Mutating an antibody Fv against three-finger toxin 3

The surface covered by the binder lay mainly along a strand near the toxin's C-terminus, with parts of the neighbouring strands and loops. The target was three-finger toxin 3 from Colubroidea snakes, and the binder was an antibody Fv. All structures and mutation effects came from computation, and none was measured experimentally.

Target sequence: MKTLLLILGVVAFVYLEPGYTTNCFTCTTWTLSCREFEKCPPDKGTCFKRWNSTGIAIRRRYTRGCAAACPNPVGNEKVFCCVTDNCNK

Starting Fv: VH: QVQLVQSGAEVKKPGSSVKVSCKASGGTFSRRGISWVRQAPGQGLEWMGWILPFNGTINYAQKFQGRVIITADESSNTAYMELNSLKSEDTAVYYCAKDKDGGIRYSNGDIDIVLDIWGQGTMVTVSS VL: DIVLTQTPLSLPVSLGDQASISCRSSQSLLDDFGNNLLHWYLQKPGQSPKLLIYKASNRFSGVPDRFSGSGSGTDFTLKISRVEAEDLGVYFCSQGGLKGLSTFGAGTKLELK

This is the structural model for those sequences.
């Protein structure tokens, strides 16, 4: 009985602690105006924003999302990464 | 507003080690990096290293590589700096300081290290 | 390591003077996103350092507008338009954080004549 209560107490405490996940913007848009976001899985707590730096920039397309680690840029891409809520707008 | 509260002053002998703590009070580290910076008496500031407690990423200044160990315990909102093989020239005030923003750039290794909140400092005196 | 050279090392002033402090870097502090990763701190006697200016020209919250930062690449300047008694202390420029590292200049002591 005492051991079960201690186990339930520990489980309840762990279960009741707030889960820390990162909210990241997820839009792929031609503008900086992005309003779509998700609550990232706990193992993908890095937000990113990536774009091609060599194209003609009037309609630059930004790809945004969640990642486990900052994505490596491909070709002439730039990648911005951050770890706080809504940081990749 | 979060405050950084450091452990008390220490007097150490050469060849020993010191471990200084830095606790977030009135909040959490908020997924920001934590730097350790020291200042010898009458001297300037010297950056020692940085940790992102969120994922455990650590960078050390080359001068301290191999002698300094920076750690963090997110559950207690506490960061630690341990300096080994102490010498008299390690006598200094040791500060912890928090990054202003979480806008860390990883693509080429660059990081925003802009220190908006500093601990009160911990005097470490190394004498025989 | 990136070396930051501050001039002058000591700056005697009278209250109400304009003050100007230079910070020069051994290499460019522009990152891939167009930011200059150069920051300014003030340490008053007996206190921890305090952030004044970040990314060359942005005043931190609560910093009076008599403080201004300028410059790009390798050459940076902090100006105080009218020095007040609470401005006395040591000013440090800092690079933070190209390649995930940070360095400080040697400091400039702003003191009364």
């Amino acid at each position: 009985m005492k051991t079960l209560l201690l186990i339930l107490g520990v489980v309840a405490f762990v279960y009741l602690e707030p889960g820390y996940t990162t909210n990241c913007f997820t839009c792929t848009t031609w503008t900086l105006s992005c309003r779509e976001f998700e609550k990232c899985p706990p193992d993908k707590g890095t937000c990113f924003k990536r774009w091609n730096s060599t194209g003609i920039a009037i309609r630059r397309r930004y790809t945004r999302g969640c990642a486990a680690a900052c994505p490596n840029p491909v070709g002439n891409e730039k990648v911005f990464c951050c770890v706080t809520d809504n940081c990749n707008k | 507003q979060v405050q950084l509260v450091q452990s008390g002053a220490e007097v150490k002998k050469p060849g020993s080690s010191v471990k200084v703590s830095c606790k977030a009070s009135g909040g959490t580290f908020s997924r920001r990096g934590i730097s350790w910076v020291r200042q010898a008496p009458g001297q300037g500031l010297e950056w020692m290293g940085w940790i992102l407690p969120f994922n455990g990423t650590i960078n050390y200044a080359q001068k301290f590589q191999g002698r300094v160990i920076i750690t963090a315990d997110e559950s207690s909102n506490t960061a630690y700096m341990e300096l080994n093989s102490l010498k008299s020239e390690d006598t200094a005030v040791y500060y912890c300081a928090k990054d202003k923003d979480g806008g860390i750039r990883y693509s080429n290794g660059d990081i925003d290290i802009v220190l908006d909140i500093w601990g009160q400092g911990t005097m470490v005196t190394v004498s025989s | 390591d990136i070396v930051l050279t501050q001039t002058p090392l000591s700056l005697p002033v009278s209250l109400g003077d304009q003050a100007s402090i230079s910070c020069r870097s051994s290499q460019s502090l522009l990152d891939d996103f167009g930011n200059n990763l150069l920051h300014w701190y003030l340490q008053k006697p007996g206190q921890s350092p305090k952030l004044l200016i970040y990314k060359a020209s942005n005043r931190f919250s609560g910093v009076p507008d008599r403080f201004s930062g300028s410059g790009s690449g390798t050459d940076f300047t902090l100006k105080i338009s009218r020095v007040e008694a609470e401005d006395l202390g040591v000013y440090f420029c800092s690079q933070g954080g190209l390649k995930g590292l940070s360095t400080f200049g040697a400091g400039t002591k702003l003191e009364l004549k």

Binder residues are marked HC (heavy chain) or LC (light chain), and unmarked residues are the toxin's. Numbering is sequential along each chain and follows no antibody scheme. Each variant was made from, and compared with, the best design so far, called the template. The starting Fv could not be placed reliably on the toxin.

HC p.Arg31Lys in CDR-H1, with HC p.Ser107Leu in CDR-H3, was predicted to impair binding. The first kept a positive charge and the second replaced a hydroxyl with a hydrophobic branch, but without a dependable complex no contact could explain the decline.

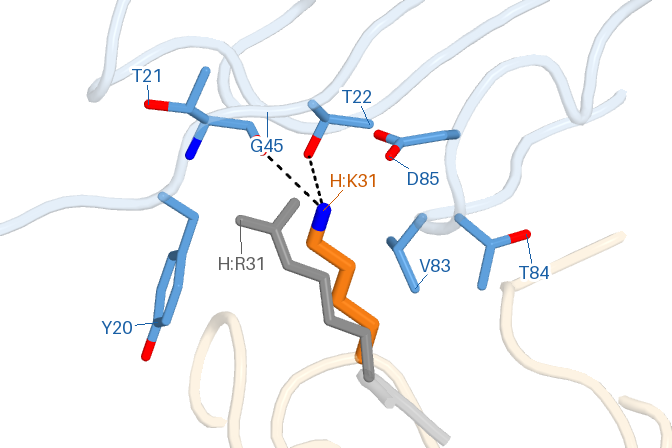
HC p.Arg31Lys near toxin Tyr20, Thr22 and Val83, with the old side chain gray, the new one orange and toxin residues blue. Dashes in these pictures mark polar contacts in a single prediction; only those that persist from model to model count as bonds in the text.

Predicted affinity was lower with HC p.Arg32Asn and HC p.Tyr106His. These removed a charge from CDR-H1 and shrank a ring in CDR-H3. The binding mode remained uncertain, leaving the cause unknown.

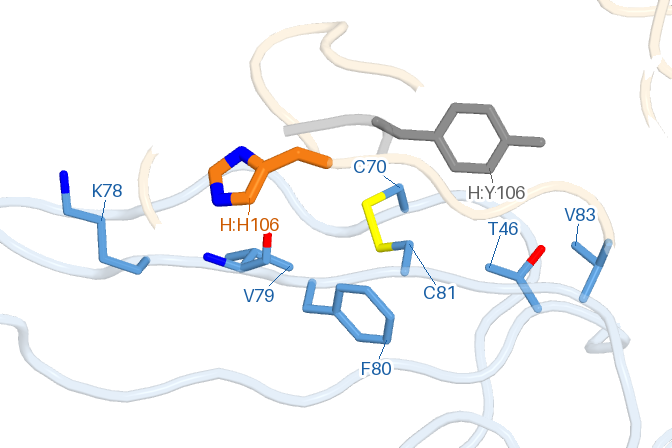
HC p.Tyr106His with toxin Cys70, Val79 and Phe80.

HC p.Gly102Leu also lowered predicted affinity. It put a bulky side chain at a flexible point in CDR-H3, but again there was no reliable interface to interpret.

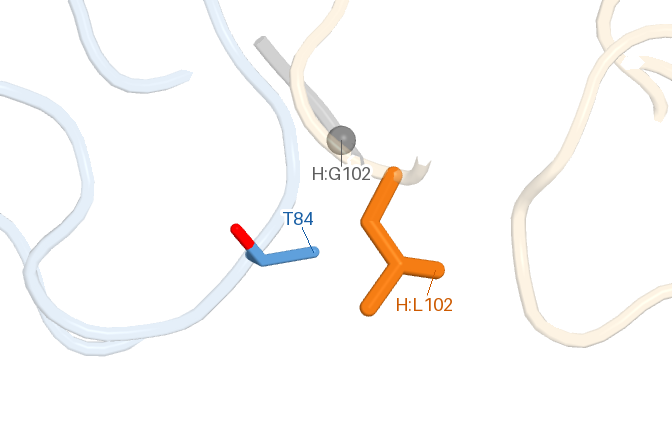
HC p.Gly102Leu beside toxin Thr84.

Together, HC p.Phe54Tyr and HC p.Ile104Trp were predicted to improve binding. A well-defined complex now emerged. HC Tyr54, in CDR-H2, rested against Val83, while HC Trp104, in CDR-H3, lay against Cys70, Cys81, Cys82 and Val83 and made a main-chain hydrogen bond with Cys81. A broad indole plausibly suited this nonpolar patch, though the two contributions could not be separated here. Both mutations entered the template.

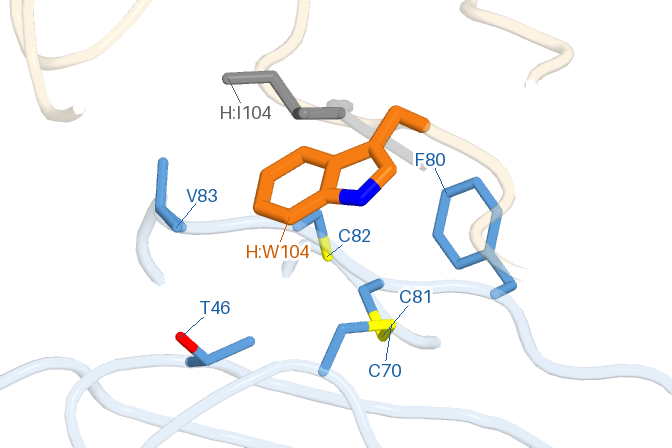
HC p.Ile104Trp with toxin Cys70, Cys81, Cys82 and Val83.

The combination of HC p.Gly102Asp and HC p.Tyr106Asp gave lower predicted affinity. HC Gly102 had grazed Cys82, Val83 and Thr84, and HC Tyr106 had leaned on Cys70 while its backbone hydrogen-bonded to that of Val79. The variant had no reliable placement. Carboxylates may have been costly to bury against this uncharged surface, but either mutation could have been responsible.

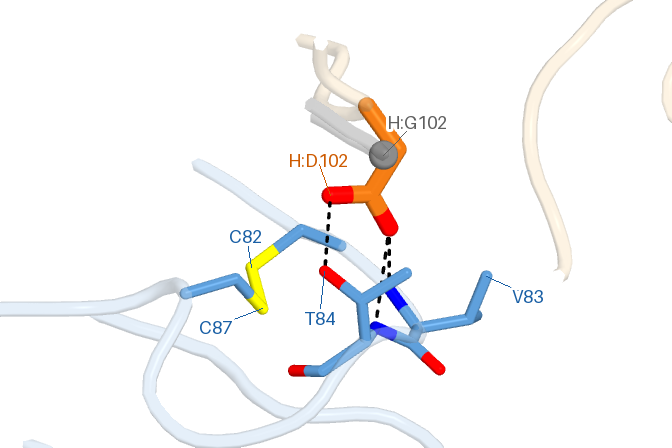
HC p.Gly102Asp with toxin Cys82, Val83 and Thr84.

HC p.Arg105Asp left predicted affinity essentially unchanged. The arginine had lain against Phe80, whereas the aspartate only brushed Val79 and Phe80. Tolerance of a charge reversal suggested that this side chain contributed little. The template kept its arginine.

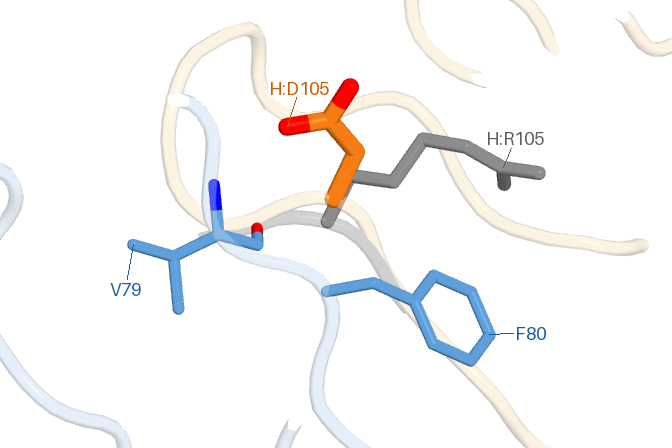
HC p.Arg105Asp with toxin Val79 and Phe80.

In CDR-L1, LC p.Asp32Ser was predicted to impair binding. The aspartate had nestled against Lys78 and formed a salt bridge with it. Neutral serine could not supply that pairing, and the complex became uncertain, suggesting that the charge helped anchor the light chain.

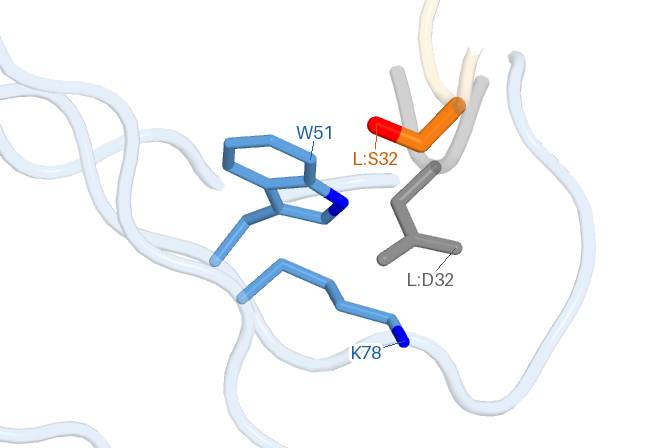
LC p.Asp32Ser with toxin Trp51 and Lys78.

With LC p.Gly34Glu, predicted affinity was higher. The glycine had made no consistent contact, but the glutamate reached Arg60, lying against it and forming a salt bridge. Backbone hydrogen bonds also appeared from HC Gly102 to Thr84 and from LC Asp32 to Trp51. Pairing another basic toxin residue with an acid probably steadied the wider interface. This variant became the template.

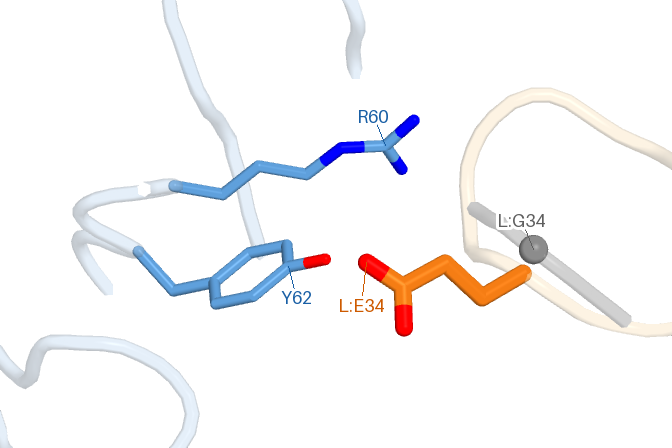
LC p.Gly34Glu with toxin Arg60 and Tyr62.

HC p.Arg31Trp plus HC p.Ser107Trp was predicted to impair binding severely. HC Arg31 had hydrogen-bonded to Thr22 and to the backbone of Val83, also resting on that valine, and HC Ser107 had shared a main-chain hydrogen bond with Val79. No dependable complex remained. Loss of the arginine's polar contacts, crowding beside the strand, or both may have been the cause.

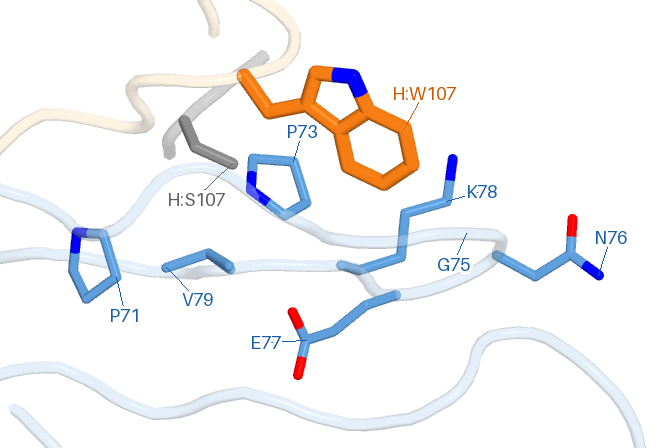
HC p.Ser107Trp with toxin Pro73, Glu77, Lys78 and Val79.

Predicted affinity fell with LC p.Phe33Arg. The phenylalanine had sat among Lys49, Trp51, Tyr62, Lys78, Val79 and Phe80, a site lined by rings and the aliphatic stems of lysines. Arginine kept only the packing on Trp51 and brought its positive charge close to Lys49, probably adding repulsion to a poorer fit. HC Tyr106 gained a hydrogen bond to Asn72, but the backbone bonds to Thr84 and Trp51 were lost.

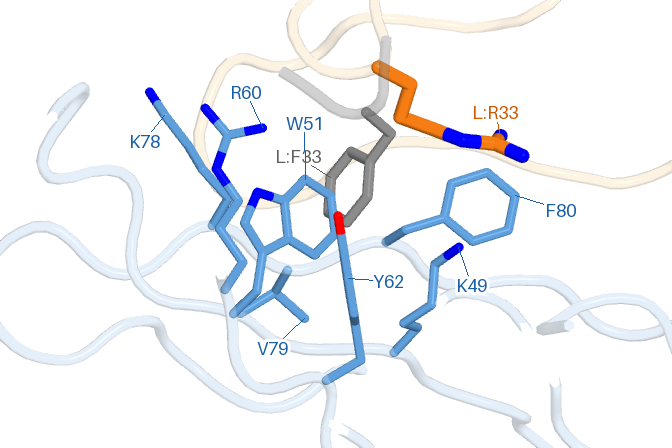
LC p.Phe33Arg with toxin Lys49, Trp51, Tyr62 and Phe80.

HC p.Trp104Lys was predicted to weaken binding. In this template the tryptophan only skimmed Phe80, Cys81 and Cys82, and the lysine did settle against Phe80, so local contacts did not explain the result. Elsewhere, the backbone bonds to Thr84 and Trp51 disappeared and LC Phe33 left Tyr62, hinting that the indole helped position the whole Fv.

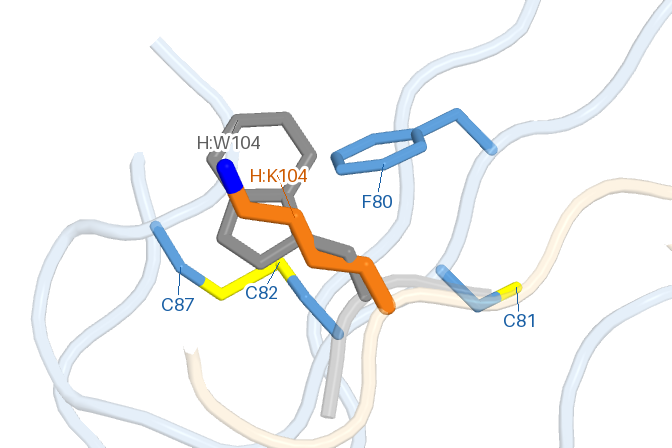
HC p.Trp104Lys with toxin Phe80, Cys81 and Cys82.

For HC p.Arg31Tyr with HC p.Arg105Leu, predicted affinity was much lower. HC Arg31 had engaged Thr22 and Val83, and HC Arg105 had made a main-chain hydrogen bond with Cys81. The variant could not be placed with confidence. Since HC position 105 had tolerated aspartate, losing HC Arg31 seemed the likelier cause, although that change was not isolated.

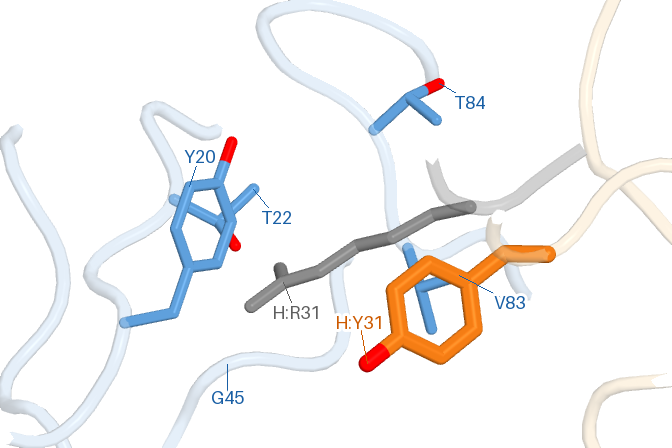
HC p.Arg31Tyr with toxin Tyr20, Thr22 and Val83.

LC p.Phe33Tyr reduced predicted affinity. Tyrosine kept the contacts with Lys49, Trp51 and Phe80 but gave up Tyr62, Lys78 and Val79. The Fv shifted on the toxin and lost its backbone bonds to Thr84 and Trp51. The site apparently could not accommodate an added hydroxyl without rearranging.

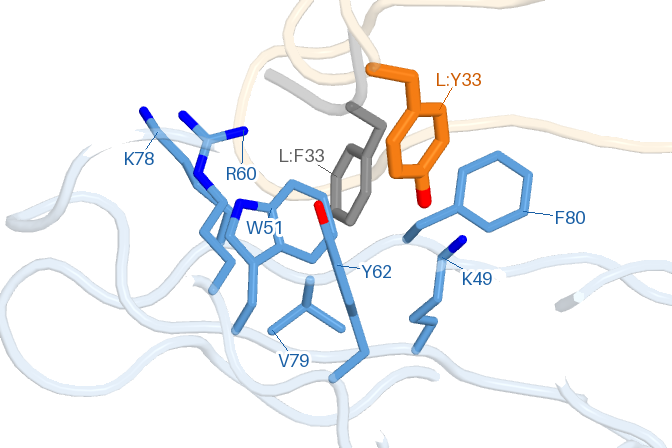
LC p.Phe33Tyr with toxin Lys49, Trp51, Tyr62 and Phe80.

The reversion HC p.Trp104Ile was predicted to impair binding. Isoleucine packed against Phe80 in place of the tryptophan's light contacts, and LC Asp32 came to rest on Trp51. However, the backbone bonds to Thr84 and Trp51 were again lost, and LC Phe33 parted from Lys78. As neither a charged nor an aliphatic replacement matched tryptophan, its size and flat shape probably mattered.

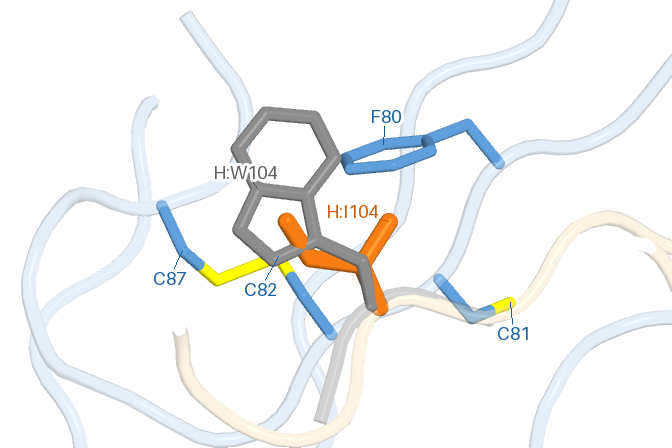
HC p.Trp104Ile with toxin Phe80, Cys81 and Cys82.

Predicted affinity was much higher with HC p.Tyr106Lys. In this template the tyrosine had lain against Phe80. The lysine instead ran along Cys70, Asn72, Pro73 and Val79, hydrogen-bonded to Asn72 and the Cys70 backbone, and made a main-chain bond with Val79. The backbone bond to Thr84 passed from HC Gly102 to HC Asp101. A flexible aliphatic stem ending in a hydrogen-bond donor seemed to suit this loop, offering both packing and polar contact. The mutation was carried into the template.

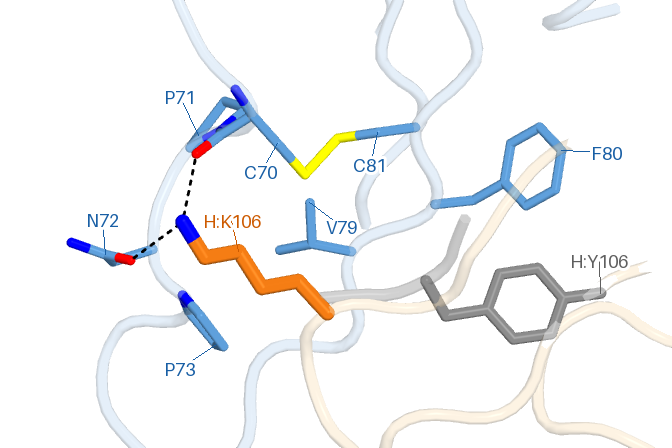
HC p.Tyr106Lys with toxin Cys70, Asn72, Pro73 and Val79.

HC p.Ser107Ala combined with LC p.Phe33Leu lowered predicted affinity. The serine had lightly touched Pro73, Glu77, Lys78 and Val79, and alanine grazed only Pro73. Leucine retained just Trp51 from the phenylalanine's broad site. Hydrogen bonds from HC Lys106 to Asn72 and from LC Asp32 to Trp51 were lost, as was the packing of LC Glu34 on Arg60. Removing the ring was a plausible cause, but the alanine may have contributed.

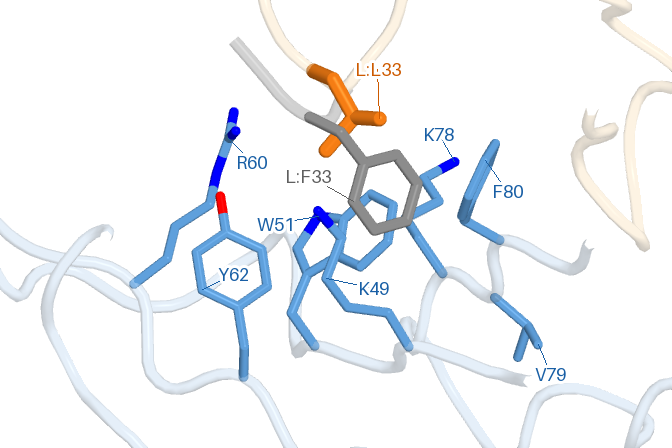
LC p.Phe33Leu with toxin Lys49, Trp51, Tyr62 and Phe80.

The best design overall carried HC p.Phe54Tyr, HC p.Ile104Trp, HC p.Tyr106Lys and LC p.Gly34Glu. Its interface was confidently modelled, and its predicted affinity was far higher than that of the starting Fv.

Final Fv: VH: QVQLVQSGAEVKKPGSSVKVSCKASGGTFSRRGISWVRQAPGQGLEWMGWILPYNGTINYAQKFQGRVIITADESSNTAYMELNSLKSEDTAVYYCAKDKDGGWRKSNGDIDIVLDIWGQGTMVTVSS VL: DIVLTQTPLSLPVSLGDQASISCRSSQSLLDDFENNLLHWYLQKPGQSPKLLIYKASNRFSGVPDRFSGSGSGTDFTLKISRVEAEDLGVYFCSQGGLKGLSTFGAGTKLELK

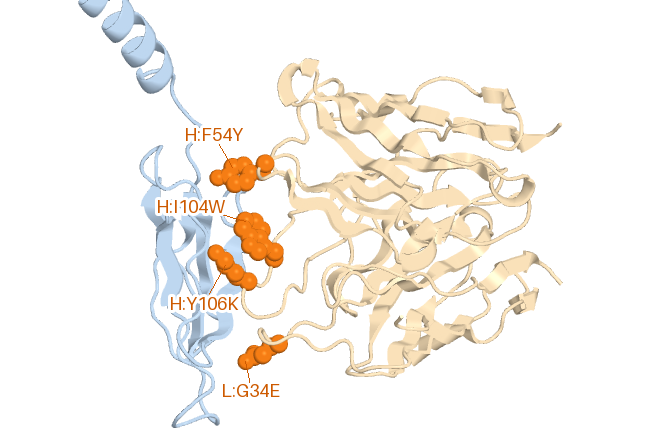
The whole final complex, with the toxin pale blue, the Fv pale orange and side chains that differ from the start as orange spheres.

The predictions favored a CDR-H3 that paired its backbone with the toxin strand at Val79 and Cys81. They preferred a large aromatic at HC Trp104, which in the final model covered Cys70 and Cys81 through Val83, and a long hydrogen-bond donor at HC Lys106, reaching Cys70 and Asn72. HC Arg31 lay against Tyr20 and Val83, HC Tyr54 against Val83 and HC Arg32 against Thr84, though none was tested alone. In CDR-L1 they favored an unsubstituted phenyl ring at LC Phe33, amid Lys49, Trp51, Tyr62 and Phe80, flanked by acids: LC Asp32 for Lys78 and LC Glu34 for Arg60.

They disfavored a positive charge or hydroxyl at LC position 33, loss of the acid at LC position 32, and smaller side chains at HC position 104. Every variant that altered HC Arg31, HC Gly102 or HC Ser107 also had lower predicted affinity, although mostly with a second mutation present. Only HC position 105 appeared tolerant, accepting a charge reversal with little predicted effect.